# Minibinder variants against archaeal ribosomal protein uS15

The target is small ribosomal subunit protein uS15, from Archaea.

Target sequence: MARMHTRKRGRSGSKKVYGVQPSWIQYSKDEVINTIVNLKKSGVPPSVIGIKLRDQYGIPTVKAVLGMKLGKVLSEKGLKDDVPEDLGNLIKRYNNVAKHVELNPKDQANKRGRDLIMAKMLRLVKYYKRTGVLDEKWNLSKVLR

Starting binder sequence: GEPEYLREYSEEDRRLYRRVYRRIEELGLSKDEFEFGARFFARRIKEREGREDVREEARAKFRRYLRDVLEDLERRARQQ

Predicted complex (target, then binder):
Amino acid sequence: MARMHTRKRGRSGSKKVYGVQPSWIQYSKDEVINTIVNLKKSGVPPSVIGIKLRDQYGIPTVKAVLGMKLGKVLSEKGLKDDVPEDLGNLIKRYNNVAKHVELNPKDQANKRGRDLIMAKMLRLVKYYKRTGVLDEKWNLSKVLR
Amino acid sequence: GEPEYLREYSEEDRRLYRRVYRRIEELGLSKDEFEFGARFFARRIKEREGREDVREEARAKFRRYLRDVLEDLERRARQQ
Repeated sequence: MARMHTRKRGRSGSKKVYGVQPSWIQYSKDEVINTIVNLKKSGVPPSVIGIKLRDQYGIPTVKAVLGMKLGKVLSEKGLKDDVPEDLGNLIKRYNNVAKHVELNPKDQANKRGRDLIMAKMLRLVKYYKRTGVLDEKWNLSKVLR
Repeated sequence: GEPEYLREYSEEDRRLYRRVYRRIEELGLSKDEFEFGARFFARRIKEREGREDVREEARAKFRRYLRDVLEDLERRARQQ
């Protein structure tokens, strides 16, 4: 059974010529997996990957096609993020605002925003450590600029 | 020993810091996240030199952080 970098199966569904698109432009399981991997590697968050698969590729759910949830697919490909997506988004937002404040030290509104993001991150880290999603030794300060 | 950045804070704020610190010790919990968060908020006062209303806001955020941590610790103590 193919694992990482599984090749496309090579067969798609047929297309009707008679002016009506077939209900299948079919994607093989390998094609769906490769699309997920490429989107993740290009920086698309997992929640957005699911939306793109539905809206742009006509794939209603990853589980219906692959028999497993999107998060499990990413984990098996070694692409699972070290942190939950919501915490990761806060970290990125914090780093951007902190950089802006360094360049614009008189911007009090963004200083307040930076501090609010920090407070949210600390509460969320506490929650994830309490629920076992993050390891107790996970260190927020190591991922902040 | 208290961190040096607490020199800029009132005795009331320092007492609150010590109360949080002692509670963490009593509950056998790691101090790492508290020390990181406390240092972050306490050091923000330096960024606000020259404006007393903004410096007071920084002190208020530090105090709020300390109170938030203490509330969480007391909640945990009741659940154990």

All structures and binding outcomes here are predicted by computation, and none is measured.

## 1. D68N/D72E

Scoring D68N/D72E suggests much poorer predicted binding than the starting design, which remains the baseline. Both positions lie on binder helix 4, where D68 has no steady partner and D72 only grazes target K126. With one negative charge removed and the other on a longer side chain, the binder can no longer be placed reliably. Losing an acid near a basic stretch of the target may matter, but the sparse contacts do not explain so large a drop, and neither edit is isolated.

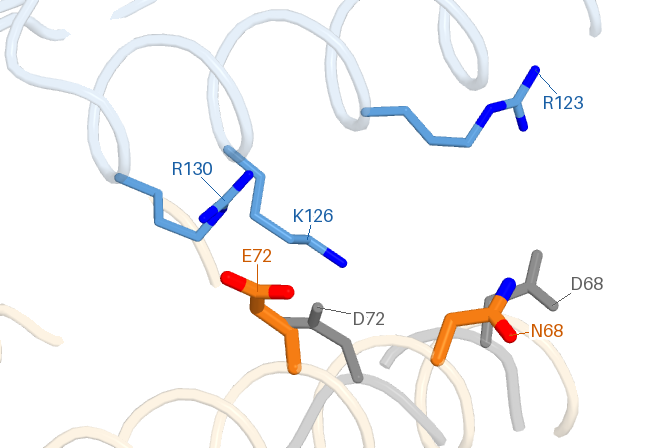
D68N/D72E near target R123, K126 and R130, with old side chains in gray, new ones in orange and target residues in blue. Here and below, any dashes link polar atoms that lie close in one sampled model; only those that persist from model to model count as bonds in the text.

## 2. R44W/D72Y

The predicted effect of R44W/D72Y on target engagement is a large reduction. In the baseline, R44 on binder helix 3 sits near the similarly charged target R114, and binder D72 brushes target K126. Replacing both with bulky aromatics leaves no dependable model of the complex. Either ring could be a poor fit for these charged surroundings, and neither edit is kept.

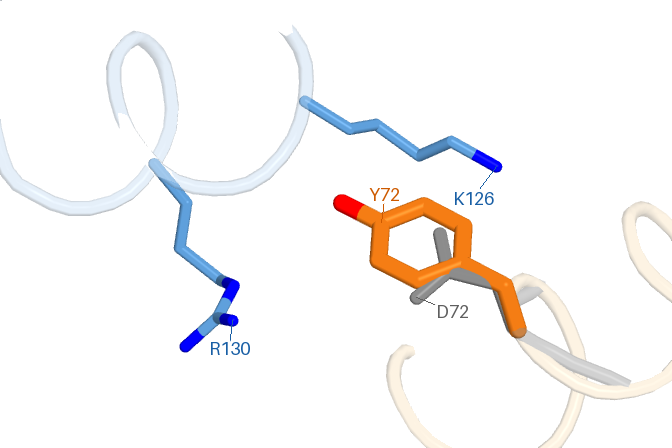
D72Y, overlaid on the baseline pose, with target K126 and R130.

## 3. R76D

Consider R76D, which is predicted to leave binding about the same. R76, near the end of binder helix 4, makes only marginal contact with target R130, while the new aspartate forms a salt bridge with it. The pairing may gain little because water already solvates both charges well. The baseline keeps R76.

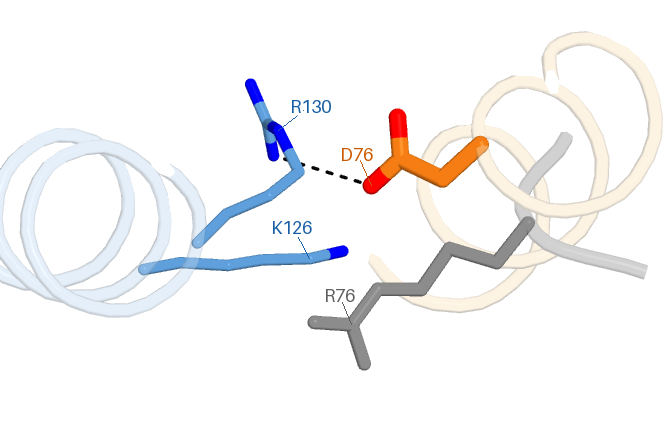
R76D with target K126 and R130.

## 4. F41L

Here F41L sharply lowers predicted binding. F41 on binder helix 3 rests against target D115, M118 and A119, and with leucine no convincing bound arrangement emerges. Leucine is still hydrophobic, so the loss suggests that this patch needs the size or flat face of the ring. F41 stays.

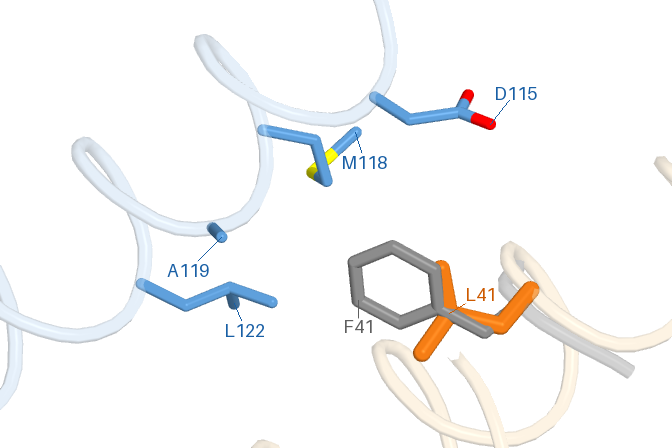
F41L, overlaid on the baseline pose, with target D115, M118, A119 and L122.

## 5. R44E

Scoring R44E suggests better predicted binding, and this candidate becomes the baseline. The charge reversal on binder helix 3 removes a like-charge pairing with target R114 but creates another with target D115. Nearby, binder F41 gains contact with target L122, and binder R43 approaches target R114. Binder R48 trades target R114 for K111 as a neighbour and loses its salt bridge to target D115. Relief of repulsion or the added packing could account for the gain, although the contact changes point both ways.

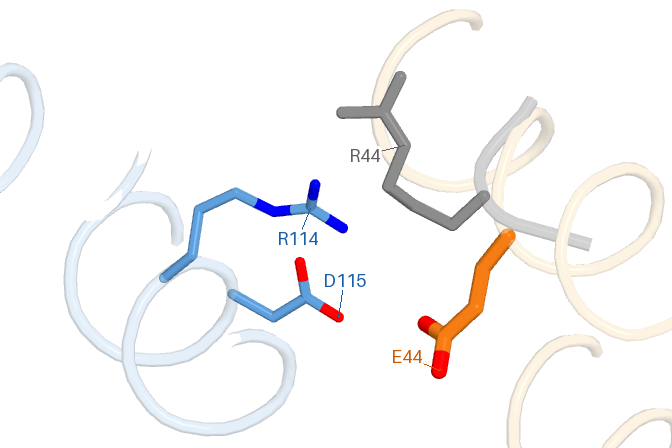
R44E with target R114 and D115.

## 6. F36E

With F36E, modelled target engagement falls far below the baseline. F36 on binder helix 3 nestles against target M118, S141 and L144, whereas the glutamate candidate finds no reliable placement. A carboxylate probably pays heavily to shed water in this largely nonpolar site, and it cannot replace the ring's packing. The edit is dropped.

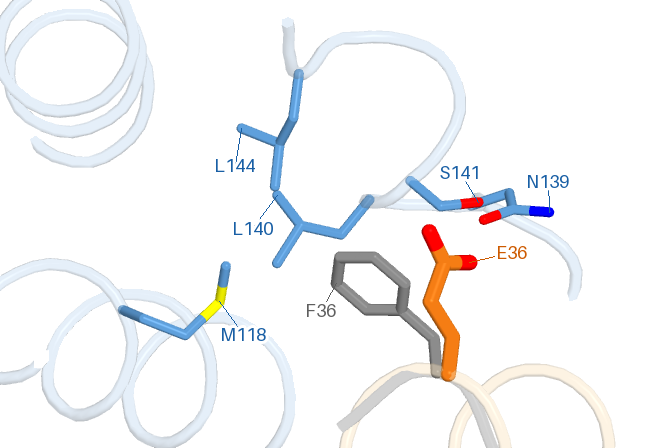
F36E, overlaid on the baseline pose, with target M118, N139, L140, S141 and L144.

## 7. E44R/R75K

Consider E44R/R75K, which is predicted to improve binding and becomes the baseline. The restored binder R44 is again close to the positive charge of target R114, but now also lies against that residue and target D115. The salt bridge to D115 passes from binder K61 back to binder R48, and binder R43 no longer crowds target R114. On binder helix 4, K75 touches target R130 despite their like charges, just as R75 does.

This candidate differs from the start only by R75K, so the lysine appears useful, though its own contacts do not show why. Whether restoring R44 also helps is unresolved.

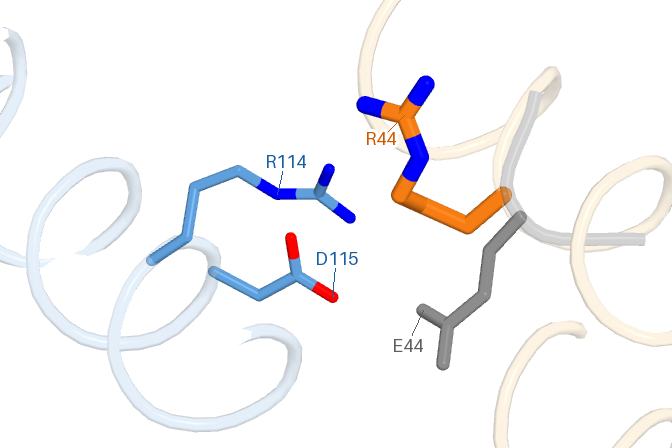
E44R with target R114 and D115.

## 8. F36L/R44A

Here F36L/R44A greatly lowers expected binding. On binder helix 3, L36 keeps the phenylalanine's contacts with target M118, L140 and S141 but misses L144. Binder A44 has no lasting contact, giving up target R114 and D115, and binder F41 loses target M118 and A119. The smaller side chains seem to loosen packing along the helix, but this candidate cannot apportion the loss between them. The baseline stands.

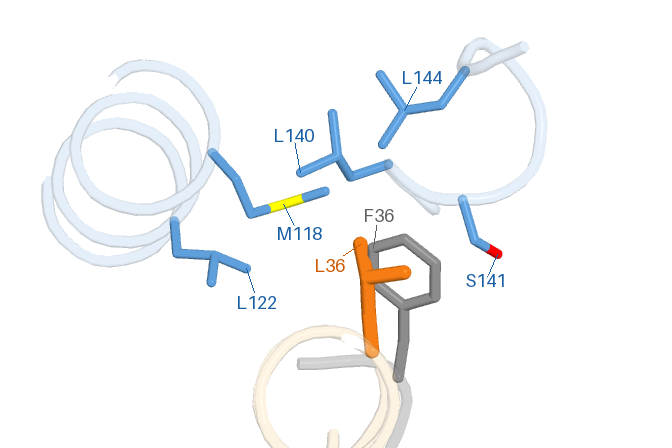
F36L with target M118, L122, L140, S141 and L144.

## 9. R48Y

Scoring R48Y suggests better predicted binding, and the edit joins R75K in the baseline. On binder helix 3, the salt bridge from R48 to target D115 gives way to a hydrogen bond from Y48 to the same residue. Target D115 has basic neighbours in K111, R112 and R114, so tyrosine plausibly helps by engaging the acid without bringing another positive charge into the area.

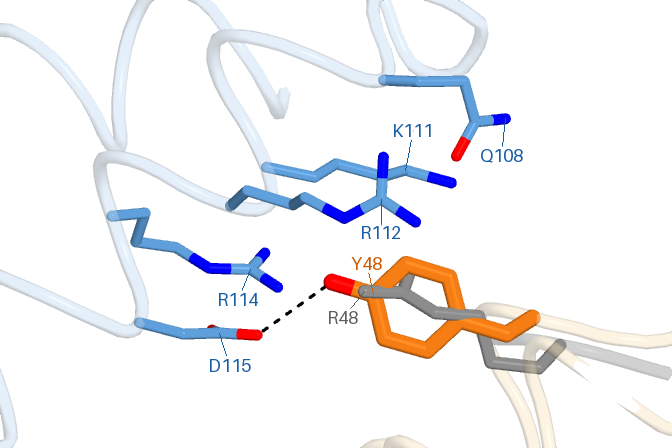
R48Y with target Q108, K111, R112, R114 and D115.

## 10. E4D

With E4D, computed target engagement is comparable to the baseline. Position 4 lies on binder helix 1, and neither acid makes sustained contact with the target. Shortening a side chain away from the interface while keeping its charge would be expected to matter little. E4 is retained.

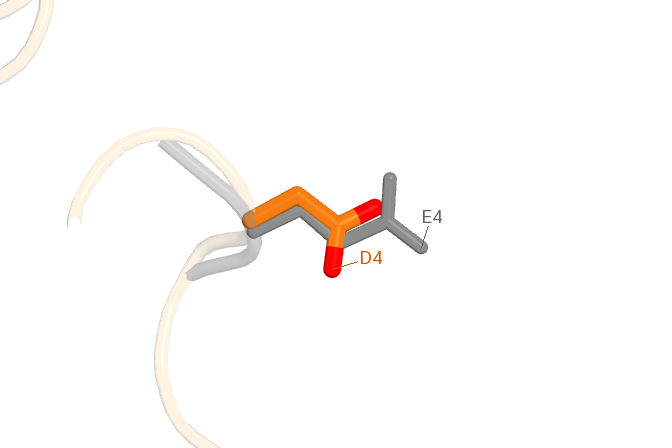
E4D, with no target residue near enough to draw.

## 11. F40D

Consider F40D, which is predicted to worsen binding severely. F40 on binder helix 3 presses against target Y94, D115 and M118, and aspartate retains only M118. Binder F41 also loses target M118 and A119. Binder R43 replaces R44 beside target R114, and binder L29 picks up target E136. The likely cost is the loss of packing at both binder positions 40 and 41, perhaps compounded by bringing an acid toward target D115. The baseline is unchanged.

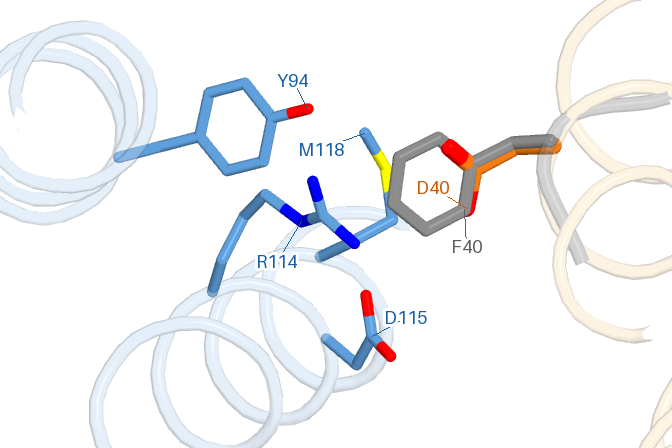
F40D with target Y94, R114, D115 and M118.

## 12. S30N/F40K

Here S30N/F40K lowers predicted binding by a wide margin, and the binder adopts a different pose. S30, in a binder loop, only skims target E136. N30 instead lies against target S141 and L144, with a backbone-to-backbone hydrogen bond to S141 and another hydrogen bond to the backbone of target R145. Binder K40 has no stable partner, so the ring's contacts with target Y94, D115 and M118 are gone. Candidate 11 makes the loss of F40 the likelier cause, although the edits are not separated. Neither is carried forward.

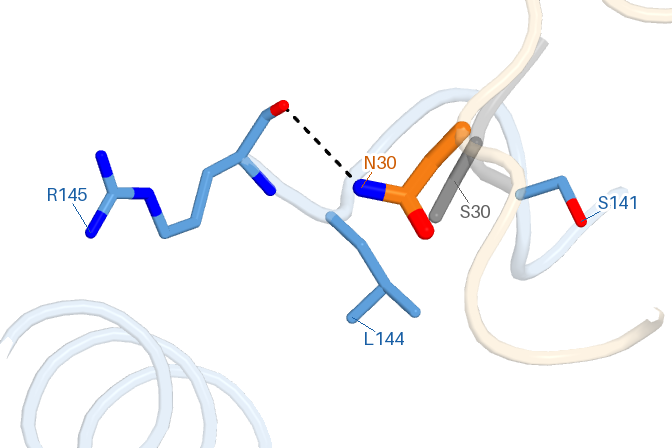
S30N, with the old binder overlaid on the new pose, beside target S141, L144 and R145.

## 13. F36L

Scoring F36L alone suggests far poorer predicted binding. Binder F36 contacts target M118, S141 and L144, while leucine keeps the last two and exchanges M118 for L122 and L140. Binder R44 loses its packing against target D115, and binder E57 its salt bridge to target R112. A new bridge from binder D72 to target K126 does not compensate, nor does relief of the like-charge pairing between binder K75 and target R130.

The ring's particular fit seems to matter more than hydrophobicity alone, and this edit could suffice to explain candidate 8. F36 stays.

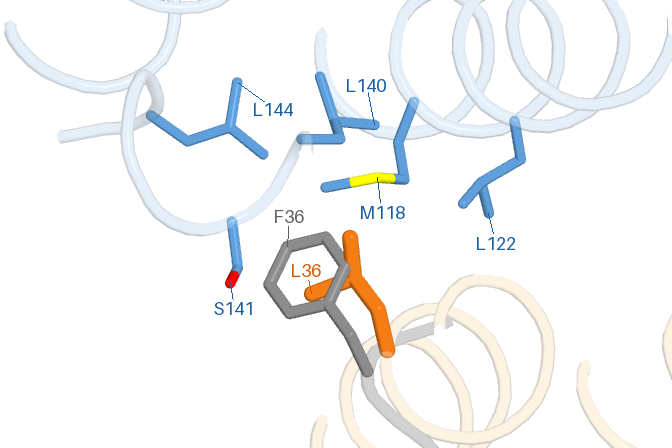
F36L with target M118, L122, L140, S141 and L144.

## 14. F40I

The predicted effect of F40I on target engagement is a steep decline. Without the binder's ring against target Y94, D115 and M118, the complex has no trustworthy arrangement. Isoleucine is nonpolar, so added charge cannot be the whole explanation for the losses at this position. Its smaller, β-branched side chain probably fills the site poorly, and the baseline keeps F40.

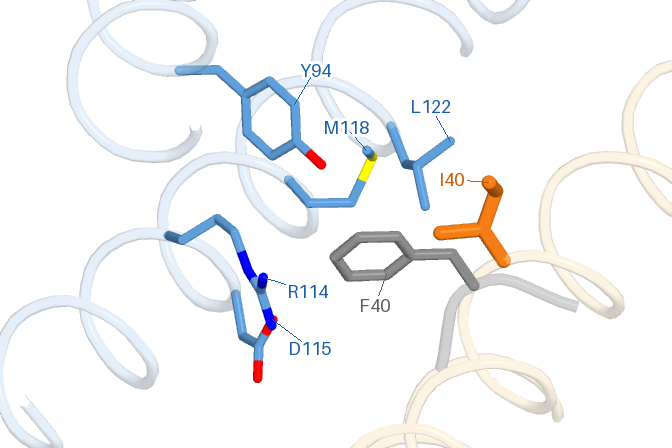
F40I with target Y94, R114, D115, M118 and L122.

## 15. F36R/D72E

Consider F36R/D72E, which is expected to weaken binding greatly. In the baseline, binder F36 meets target M118, S141 and L144, while binder D72 lies against target K126 and forms a salt bridge with target R130. The candidate has no well-defined binding mode. A charge in place of F36 is a plausible cause, given candidate 6, but D72E is not tested alone and may contribute. Both edits are discarded.

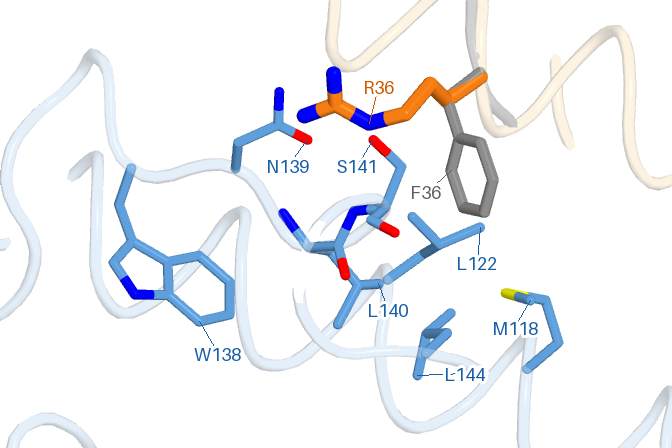
F36R, overlaid on the baseline pose, with target M118, L122, W138, N139, L140, S141 and L144.

## 16. Y48H

Here Y48H keeps predicted binding roughly steady. Binder Y48 donates a hydrogen bond to target D115, whereas histidine makes only glancing contact with target Q108. The hydrogen bond therefore appears dispensable, which suggests that the gain in candidate 9 owes more to replacing arginine with a largely neutral ring. The baseline retains Y48.

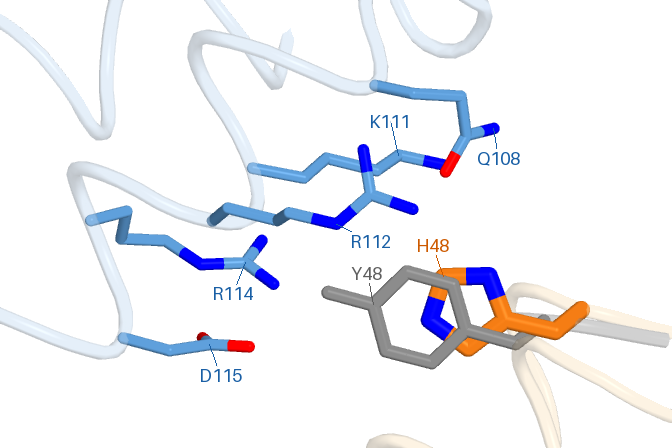
Y48H with target Q108, K111, R112, R114 and D115.

## Final design and target preferences

The best design is candidate 9, which carries R48Y/R75K relative to the start. Its predicted binding is far better than the starting design's, and its interface is modelled with confidence.

Final binder sequence: GEPEYLREYSEEDRRLYRRVYRRIEELGLSKDEFEFGARFFARRIKEYEGREDVREEARAKFRRYLRDVLEDLEKRARQQ

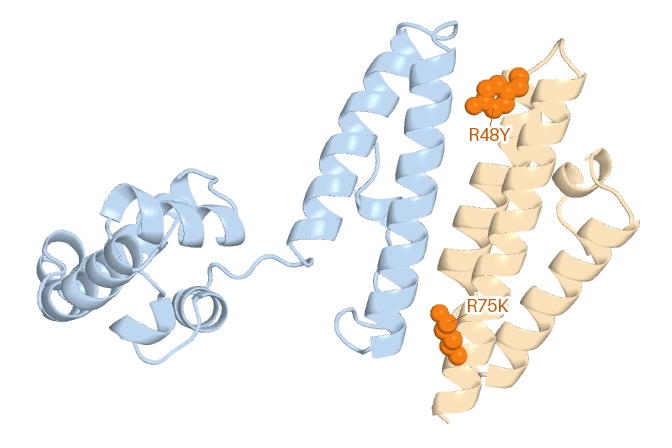
The whole final complex, with the target in pale blue, the binder in pale orange and the side chains changed by R48Y/R75K as orange spheres.

The predictions favor three phenylalanines on binder helix 3, gathered around target M118. Binder F36 also reaches target S141 and L144, binder F40 reaches target Y94 and D115, and binder F41 reaches target A119. Every candidate that replaces one of these rings fares far worse, whether the substitute is charged or aliphatic.

Around this core, binder acids meet a mostly basic surface: E33, E47, E57, D68 and D72 pair with target K129, R114, R112, R123 and R130, respectively, though their individual worth is not isolated. At binder position 48, the predictions prefer tyrosine to arginine, with histidine doing about as well as tyrosine. At position 75 they appear to prefer lysine to arginine. Binder position 44 faces both charges and is less settled, since glutamate helps in the starting background while the best design has arginine.

The predictions thus favor refining the charged rim, without assuming that an extra salt bridge or hydrogen bond brings a gain, and avoiding smaller or charged side chains at binder positions 36, 40 and 41.